# A nanobody against a Bacillota nucleotidyltransferase domain

The target is a nucleotidyltransferase domain-containing protein from Bacillota.

Target sequence: MSKEVVQVRILELNHILEELRSALCHIFGNKLNHIWLYGSYARGDNDEESDLDILALVDLSKNELAAYRREVSDLSSELDLQYGVLLSIKLQDTETFHRYSDSLPFFQNVIKEGISIV

Starting nanobody, numbered sequentially along the chain: QVQLQESGGGLVQAGGSLRLSCAASGSTGTIFLAGWYRQAPGKQRELVAAIMNGGLTQYANSVKGRFTISRDNAANTVYLQMNSLKPEDTAVYYCNVLLVTPGRRLNDYWGQGTQVTVSS

Modelled complex:
């Protein structure tokens, strides 16, 4: 089995990130607050099996955000098929993120290590 | 203000070597992703080689085994070592660098290009 079968093609990474940004802006419009790249890609310790980890902060309530989960899941699957990436998009309401940014380890790690795509 | 300074191009005989450099001057950021692109007359720009902040590299099939991308993080400089050059490698070569600047924002920069000409 070739290792290249599961490898994220870094030659296309800039294009993937721009396409992702554009698609999320289309879905959420002016409600899109921020897009973070986090995890191993942001730290620089990613490998061929690493997820491309994205956190989208959206100015919608938790209940409103739930209505977008299928659309965002479809986007992730489409990009996974097109580019051979292991894309992981987490949707997060901005209010909860800021409320717990100083107390929840996950949010702290995103702020500490994350890279803003916008 | 960040500027990319490419150097190292020129005229070389087939089978020869060149080393391209791309220095990101005026930057307080760090390289997240850097790449070399090339464009021959009448052709579309193509990505040749890329390197990530963790050192992972990838190459276009047409240059695999002949070209090596590397970087010097202290100098914010990216290099392309081009060996066993062929006439089809003739093109303008462009450096592209994605920097993580203070505030952890990703910013995209392009060089102005350096000509590489490989004679038969």
């Amino acid at each position: 089995m070739s290792k290249e079968v599961v490898q994220v093609r870094i030659l296309e990474l800039n294009h993937i990130l721009e396409e992702l940004r554009s698609a999320l802006c289309h879905i959420f419009g002016n409600k899109l607050n921020h897009i973070w790249l986090y995890g191993s890609y942001a730290r620089g310790d990613n490998d061929e099996e690493s997820d491309l980890d994205i956190l989208a902060l959206v100015d919608l309530s938790k209940n409103e955000l739930a209505a977008y989960r299928r659309e965002v899941s479809d986007l992730s699957s489409e990009l996974d098929l097109q580019y051979g990436v292991l894309l992981s998009i987490k949707l997060q309401d901005t209010e909860t993120f800021h409320r717990y940014s100083d107390s929840l380890p996950f949010f702290q790690n995103v702020i500490k290590e994350g890279i803003s795509i916008v | 203000q960040v500027q990319l300074q490419e150097s190292g191009g020129g005229l070389v005989q087939a089978g020869g070597s060149l080393r391209l450099s791309c220095a990101a001057s005026g930057s307080t950021g760090t390289i997240f992703l850097a790449g070399w692109y090339r464009q021959a007359p009448g052709k579309q720009r193509e990505l040749v080689a890329a390197i990530m902040n963790g050192g992972l590299t990838q190459y276009a099939n047409s240059v695999k085994g002949r070209f090596t991308i590397s970087r010097d993080n202290a100098a914010n400089t990216v290099y392309l070592q081009m060996n066993s050059l062929k006439p089809e490698d003739t093109a303008v070569y462009y450096c592209n660098v994605l920097l993580v600047t203070p505030g952890r924002r990703l910013n995209d920069y392009w060089g102005q290009g350096t000509q590489v000409t490989v004679s038969s």

Every structure and binding outcome here is a computed prediction, not a measurement.

## Contacts around the target's Leu13, Asn14 and Ile115

Assessed by modelling, the binder with Asn53Lys + Leu98Phe + Leu106His falls far short of the parent sequence, the best design so far. In the parent, Leu98 rests against the target's Asn14, while Leu106 covers the target's Ile115 and shares a backbone hydrogen bond with its Ser116. Asn53 only skirts the target's Tyr41 to Gly44. The candidate has no reliable binding pose. Polar histidine may suit Ile115 poorly, but the three changes cannot be separated.

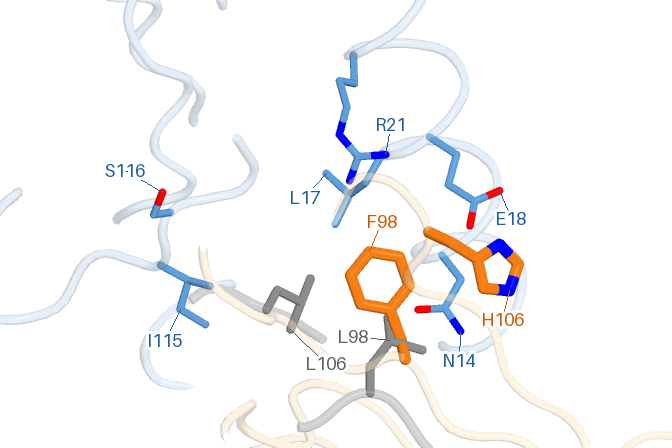
Leu98Phe + Leu106His near the target's Asn14, Ile115 and Ser116, with old side chains gray, new ones orange and target residues blue. The close-ups each come from a single predicted structure, whose polar contacts are dashed; the text goes by what most predictions agree on, which may be fewer bonds.

Against the target, Leu33Tyr + Ala50Tyr + Leu56Ser makes for a much worse predicted binder. The parent's Leu33 contacts the target's Leu13 and Asn14, Ala50 its Ile10 and Leu11, and Leu56 its Ile10. No dependable complex emerges. Two large rings may crowd this helical surface, while serine gives up nonpolar contact area.

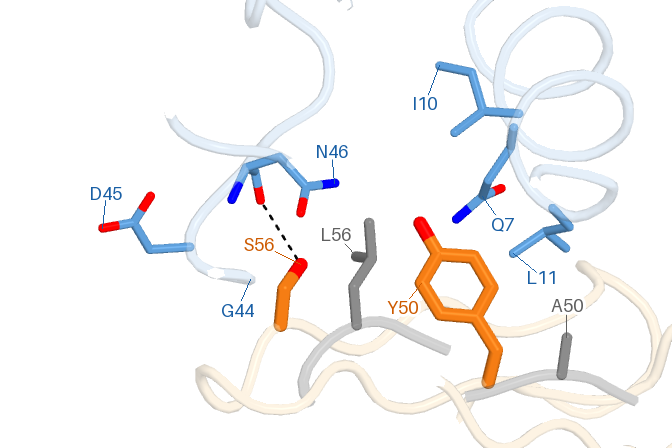
Leu56Ser + Ala50Tyr beside the target's Ile10, Leu11 and Asn46.

Under Phe32Tyr + Leu33Pro, the interface is expected to become far weaker, and the binder's placement is uncertain. The parent's Phe32, in CDR1, lies against the target's Leu13, Leu37 and Ile115. A hydroxyl could be costly to bury among these hydrocarbons, and proline may distort the neighboring backbone.

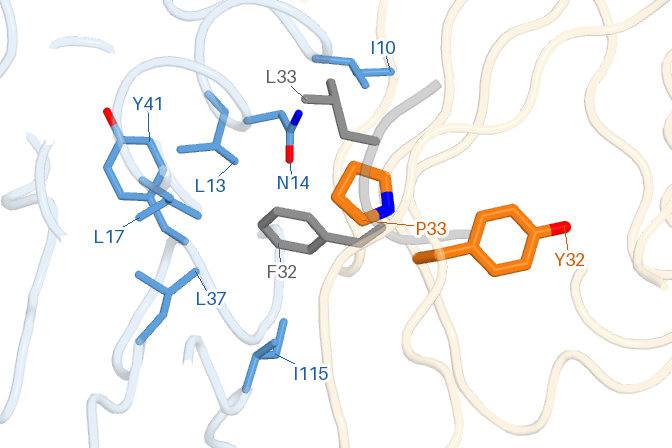
Phe32Tyr + Leu33Pro with the target's Leu13, Asn14, Leu37 and Ile115.

The binder bearing Gln58Trp + Arg104Ser + Leu106Asn is predicted to engage the target far less tightly than the parent. Gln58, in CDR2, hydrogen-bonds to the target's backbone at Val8, Ile10 and Leu11. Arg104, in CDR3, does so at Glu113 and Gly114. The candidate finds no convincing pose, plausibly because neither replacement can reproduce those bonds and asparagine covers the target's Ile115 poorly.

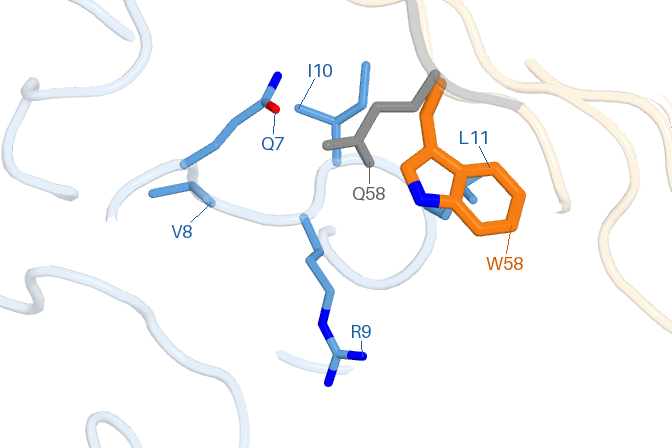
Gln58Trp, laid onto the parent's pose, beside the target's Val8, Ile10 and Leu11.

The modelled interface for Asn53Tyr + Leu98Ser + Leu106Val is likely much worse than the parent's, with no well-defined arrangement. Both leucines become shorter residues, which may fail to reach the target's Asn14 and Ile115. The contribution of tyrosine at the rim is unknown.

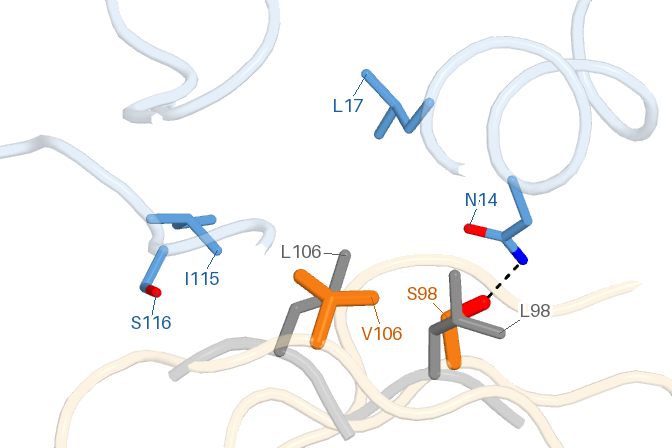
Leu106Val + Leu98Ser facing the target's Asn14, Ile115 and Ser116.

With Leu56Phe + Leu106Ile, the binder underperforms the parent by a wide predicted margin and has no trustworthy pose. The residues facing the target's Ile10 and Ile115 both remain nonpolar, so hydrophobicity alone seems insufficient. The ring at 56 or the branch next to the backbone at 106 may have an unsuitable shape.

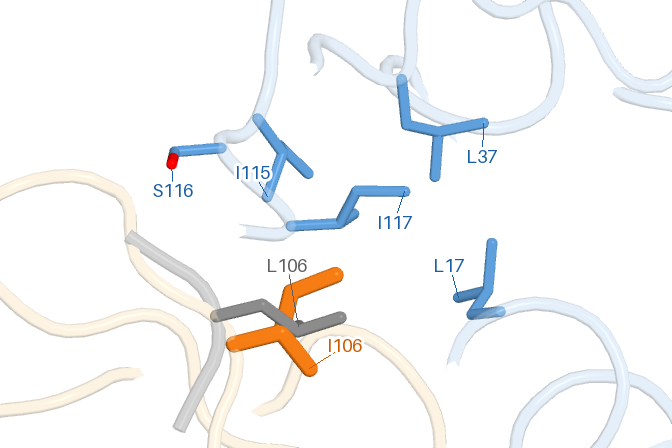
Leu106Ile near the target's Leu17, Ile115, Ser116 and Ile117.

Leu33Ser + Leu98Gln makes for a worse predicted binder, again without a reliable pose. Both leucines touch the target's Asn14, and Leu33 also meets its Leu13. Although asparagine is polar, these two positions may serve it better by shape than by hydrogen bonding. The starting sequence remains the parent.

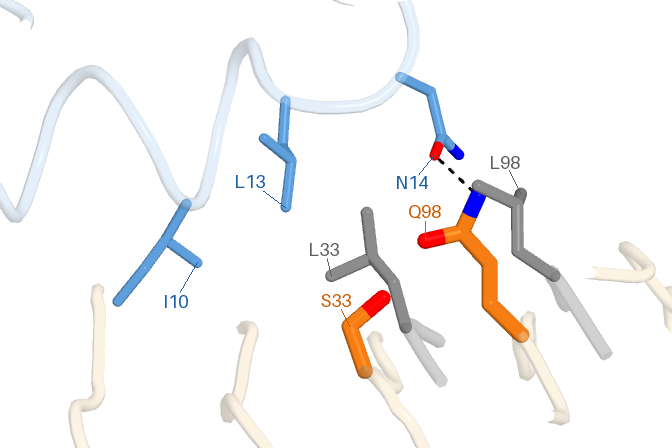
Leu98Gln + Leu33Ser against the target's Ile10, Leu13 and Asn14.

## The CDR2 and CDR3 flanks

Under Tyr59Glu + Arg105Thr, the interface is predicted to become much stronger. Binder position 59 only grazes the target's Leu11, before and after. Arg105 brushes the target's Ser116 and Val118, and threonine just Ser116. Elsewhere, the binder's Met52 gains contact with the target's Asn46, and Leu56 loses its packing on Ile10. These modest shifts do not explain so large a gain. Both changes enter the parent sequence.

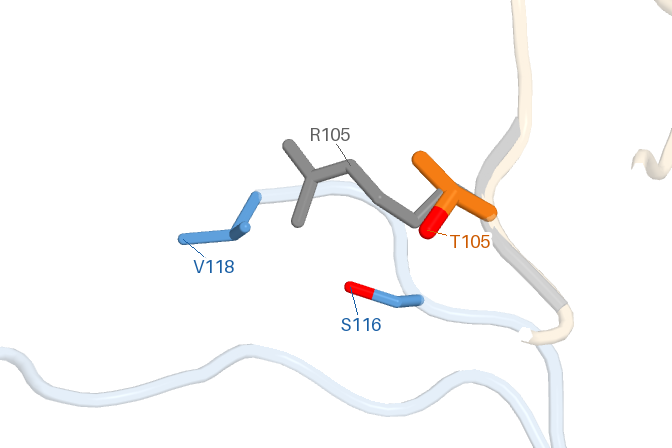
Arg105Thr beside the target's Ser116 and Val118.

The binder bearing Leu56Ile + Arg104His is expected to hold the target far less tightly than this new parent. Isoleucine at 56 contacts the target's Asn46, as leucine does. Histidine at 104 retains the hydrogen bonds to the target's Gly114 and Ser116, but loses both the bond to Glu113 and the packing against it. This suggests that arginine's reach matters, and its charge may also suit the carbonyls exposed at the end of a helix.

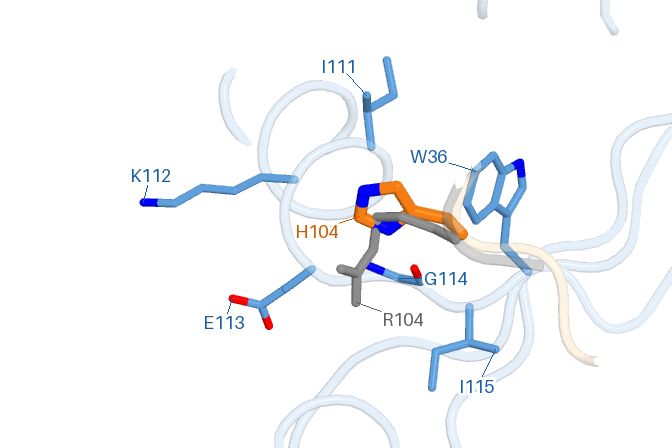
Arg104His alongside the target's Lys112, Glu113 and Gly114.

For Ala50Ile + Thr57Leu, the computed interface is likely far poorer than the parent's. In this parent, Ala50 lightly touches the target's Ile10 and Leu11, and Thr57 grazes Ile10. The larger pair yields no credible pose, perhaps because one or both overfill the available space.

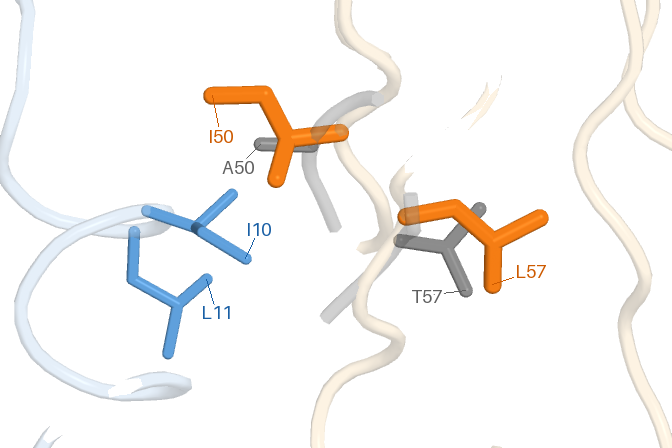
Ala50Ile + Thr57Leu opposite the target's Ile10 and Leu11.

Assessed in the model, Gln58Ile + Arg104Phe greatly underperforms the parent and leaves the binding geometry unresolved. Neither new side chain can form a conventional hydrogen bond. The target's backbone at Ile10 and Leu11, and at Glu113 and Gly114, would therefore lose its partners.

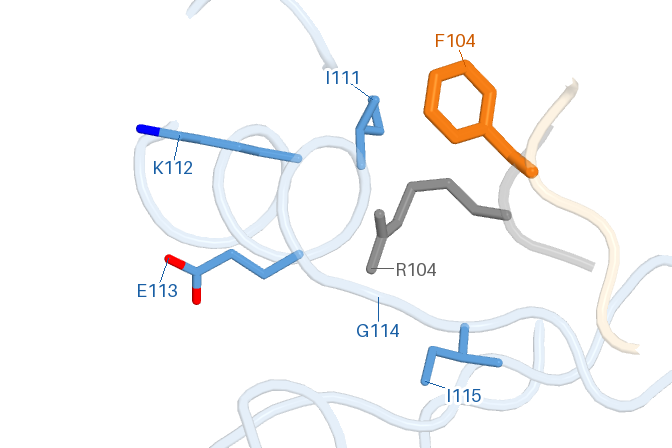
Arg104Phe, laid onto the parent's pose, near the target's Glu113, Gly114 and Ile115.

## CDR3 and its neighbors across the target's helix

Against the target, Leu33Tyr + Leu98Ile + Val100Ala makes for a far weaker predicted binder with no settled pose. Alanine shortens the valine that leans on the target's Ile115, while the other two changes reshape the contact with its Leu13 and Asn14. Any of these could spoil the fit.

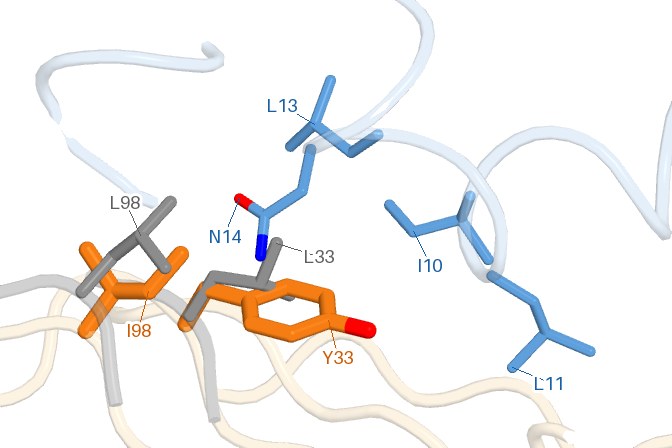
Leu33Tyr + Leu98Ile next to the target's Leu13 and Asn14.

Under Leu98Ile + Thr105Ile, the modelled interface becomes much weaker. Ile98 still meets the target's Asn14, and Ile105 still brushes its Ser116. The binder's Leu56 regains the target's Ile10, and Arg104 trades its backbone partner Glu113 for Lys112. That trade may matter, but the contacts do not clearly account for the loss.

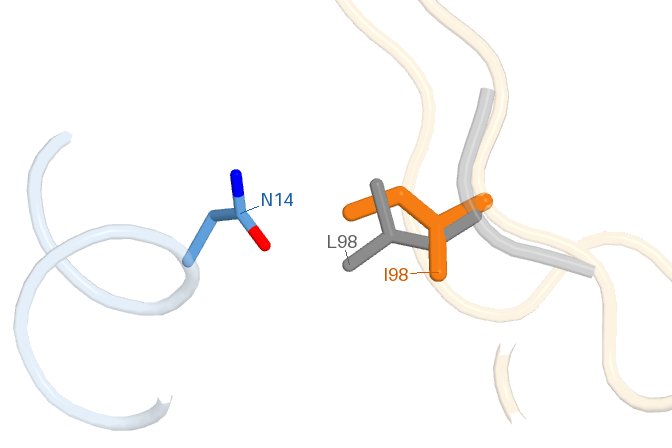
Leu98Ile beside the target's Asn14.

The binder bearing Ala50Val + Leu106Met + Asp108Asn is predicted to engage the target more tightly than the parent. Valine turns a light touch on the target's Ile10 and Leu11 into packing. Methionine keeps the contact with the target's Ile115 and the backbone bond to Ser116, and its long, flexible chain also reaches Leu17 and Ile117. Asn108 hydrogen-bonds to the target's Asn14, which aspartate only grazed. Each could contribute, and all three pass into the parent sequence.

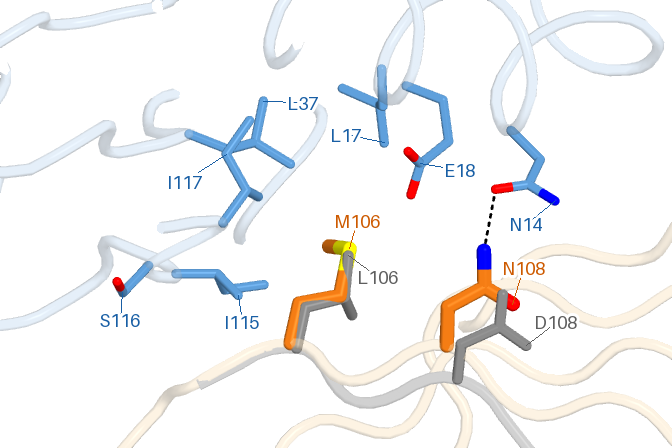
Leu106Met + Asp108Asn among the target's Asn14, Leu17, Ile115 and Ile117.

The predicted interface for Thr57His + Gln58Met + Arg104Val is likely much worse than that of the updated parent, and no firm pose is found. Thr57 is marginal, but Gln58 bonds to the target's Leu11 backbone and Arg104 to that of Glu113 and Gly114. Methionine approximates glutamine's size without its amide, and valine has neither arginine's length nor its donors.

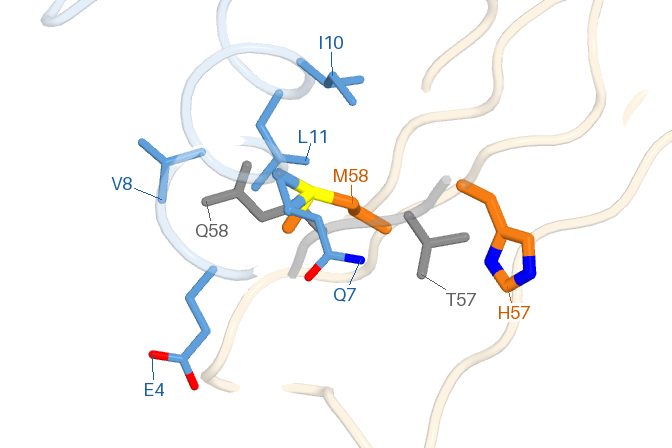
Gln58Met + Thr57His near the target's Val8, Ile10 and Leu11.

With Leu33Asn + Leu56Ile + Asn96Met, the binder falls far below the parent in predicted binding and lacks a dependable pose. Asn96 hydrogen-bonds to the target's Asn14 in the parent, a role methionine is ill suited to fill. Asn33 would set a polar group against the target's Leu13, while Leu56 by now only skims its Ile10 and Asn46.

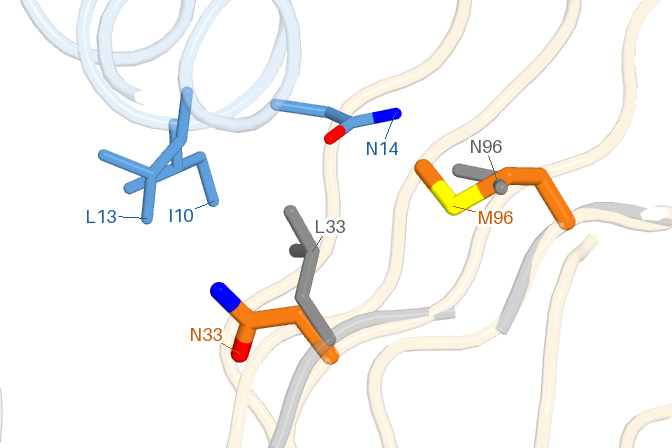
Leu33Asn + Asn96Met, laid onto the parent's pose, with the target's Leu13 and Asn14.

Phe32Met + Met52Thr makes for a much worse predicted binder, whose position on the target is unclear. The parent's Phe32 spans the target's Leu13, Leu37 and Ile115, and Met52 spans its Ile10, Leu13 and Asn46. Losing a flat ring and a long chain together probably leaves Leu13 poorly covered.

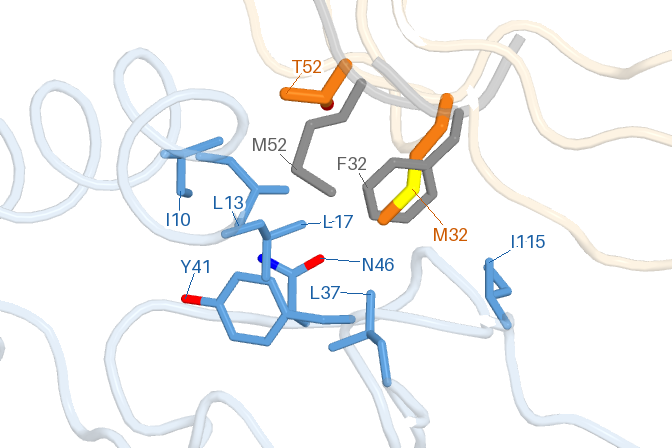
Phe32Met + Met52Thr around the target's Ile10, Leu13, Leu37 and Ile115.

## What the target wants from a binder

The best design carries Ala50Val + Tyr59Glu + Arg105Thr + Leu106Met + Asp108Asn. It is predicted to bind far better than the starting nanobody, though its modelled interface is only moderately certain.

Final sequence: QVQLQESGGGLVQAGGSLRLSCAASGSTGTIFLAGWYRQAPGKQRELVAVIMNGGLTQEANSVKGRFTISRDNAANTVYLQMNSLKPEDTAVYYCNVLLVTPGRTMNNYWGQGTQVTVSS

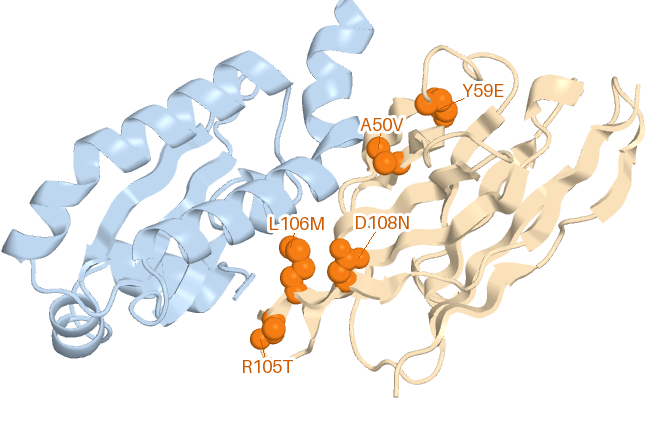
The final complex, with the target pale blue, the binder pale orange and side chains that differ from the start as orange spheres.

The predictions favor closely fitted nonpolar side chains over the target's hydrophobic surface. The binder's Leu47, Val50 and Met52 share the target's Ile10 and Leu11, with Phe32 and Leu33 over Leu13. Val100 and Met106 join Phe32 on the target's Ile115, and methionine extends the contact to Leu17 and Ile117.

They also favor specific polar partners: the binder's Gln58 for the target's Leu11 backbone, Arg104 for the backbone of Glu113 and Gly114, and Asn96 and Asn108 for Asn14, with Leu98 packed alongside. Binder residues 104 and 106 pair backbone to backbone with the target's Ser116. At the rim, Glu59 and Thr105 are favored together, for no clear structural reason.

The predictions discourage replacing Gln58 or Arg104, putting polar or differently shaped residues at 32, 33 or 98, exceeding valine's size at 50, and using polar or beta-branched residues at 106. Since every candidate combines changes, these preferences are inferences about each position.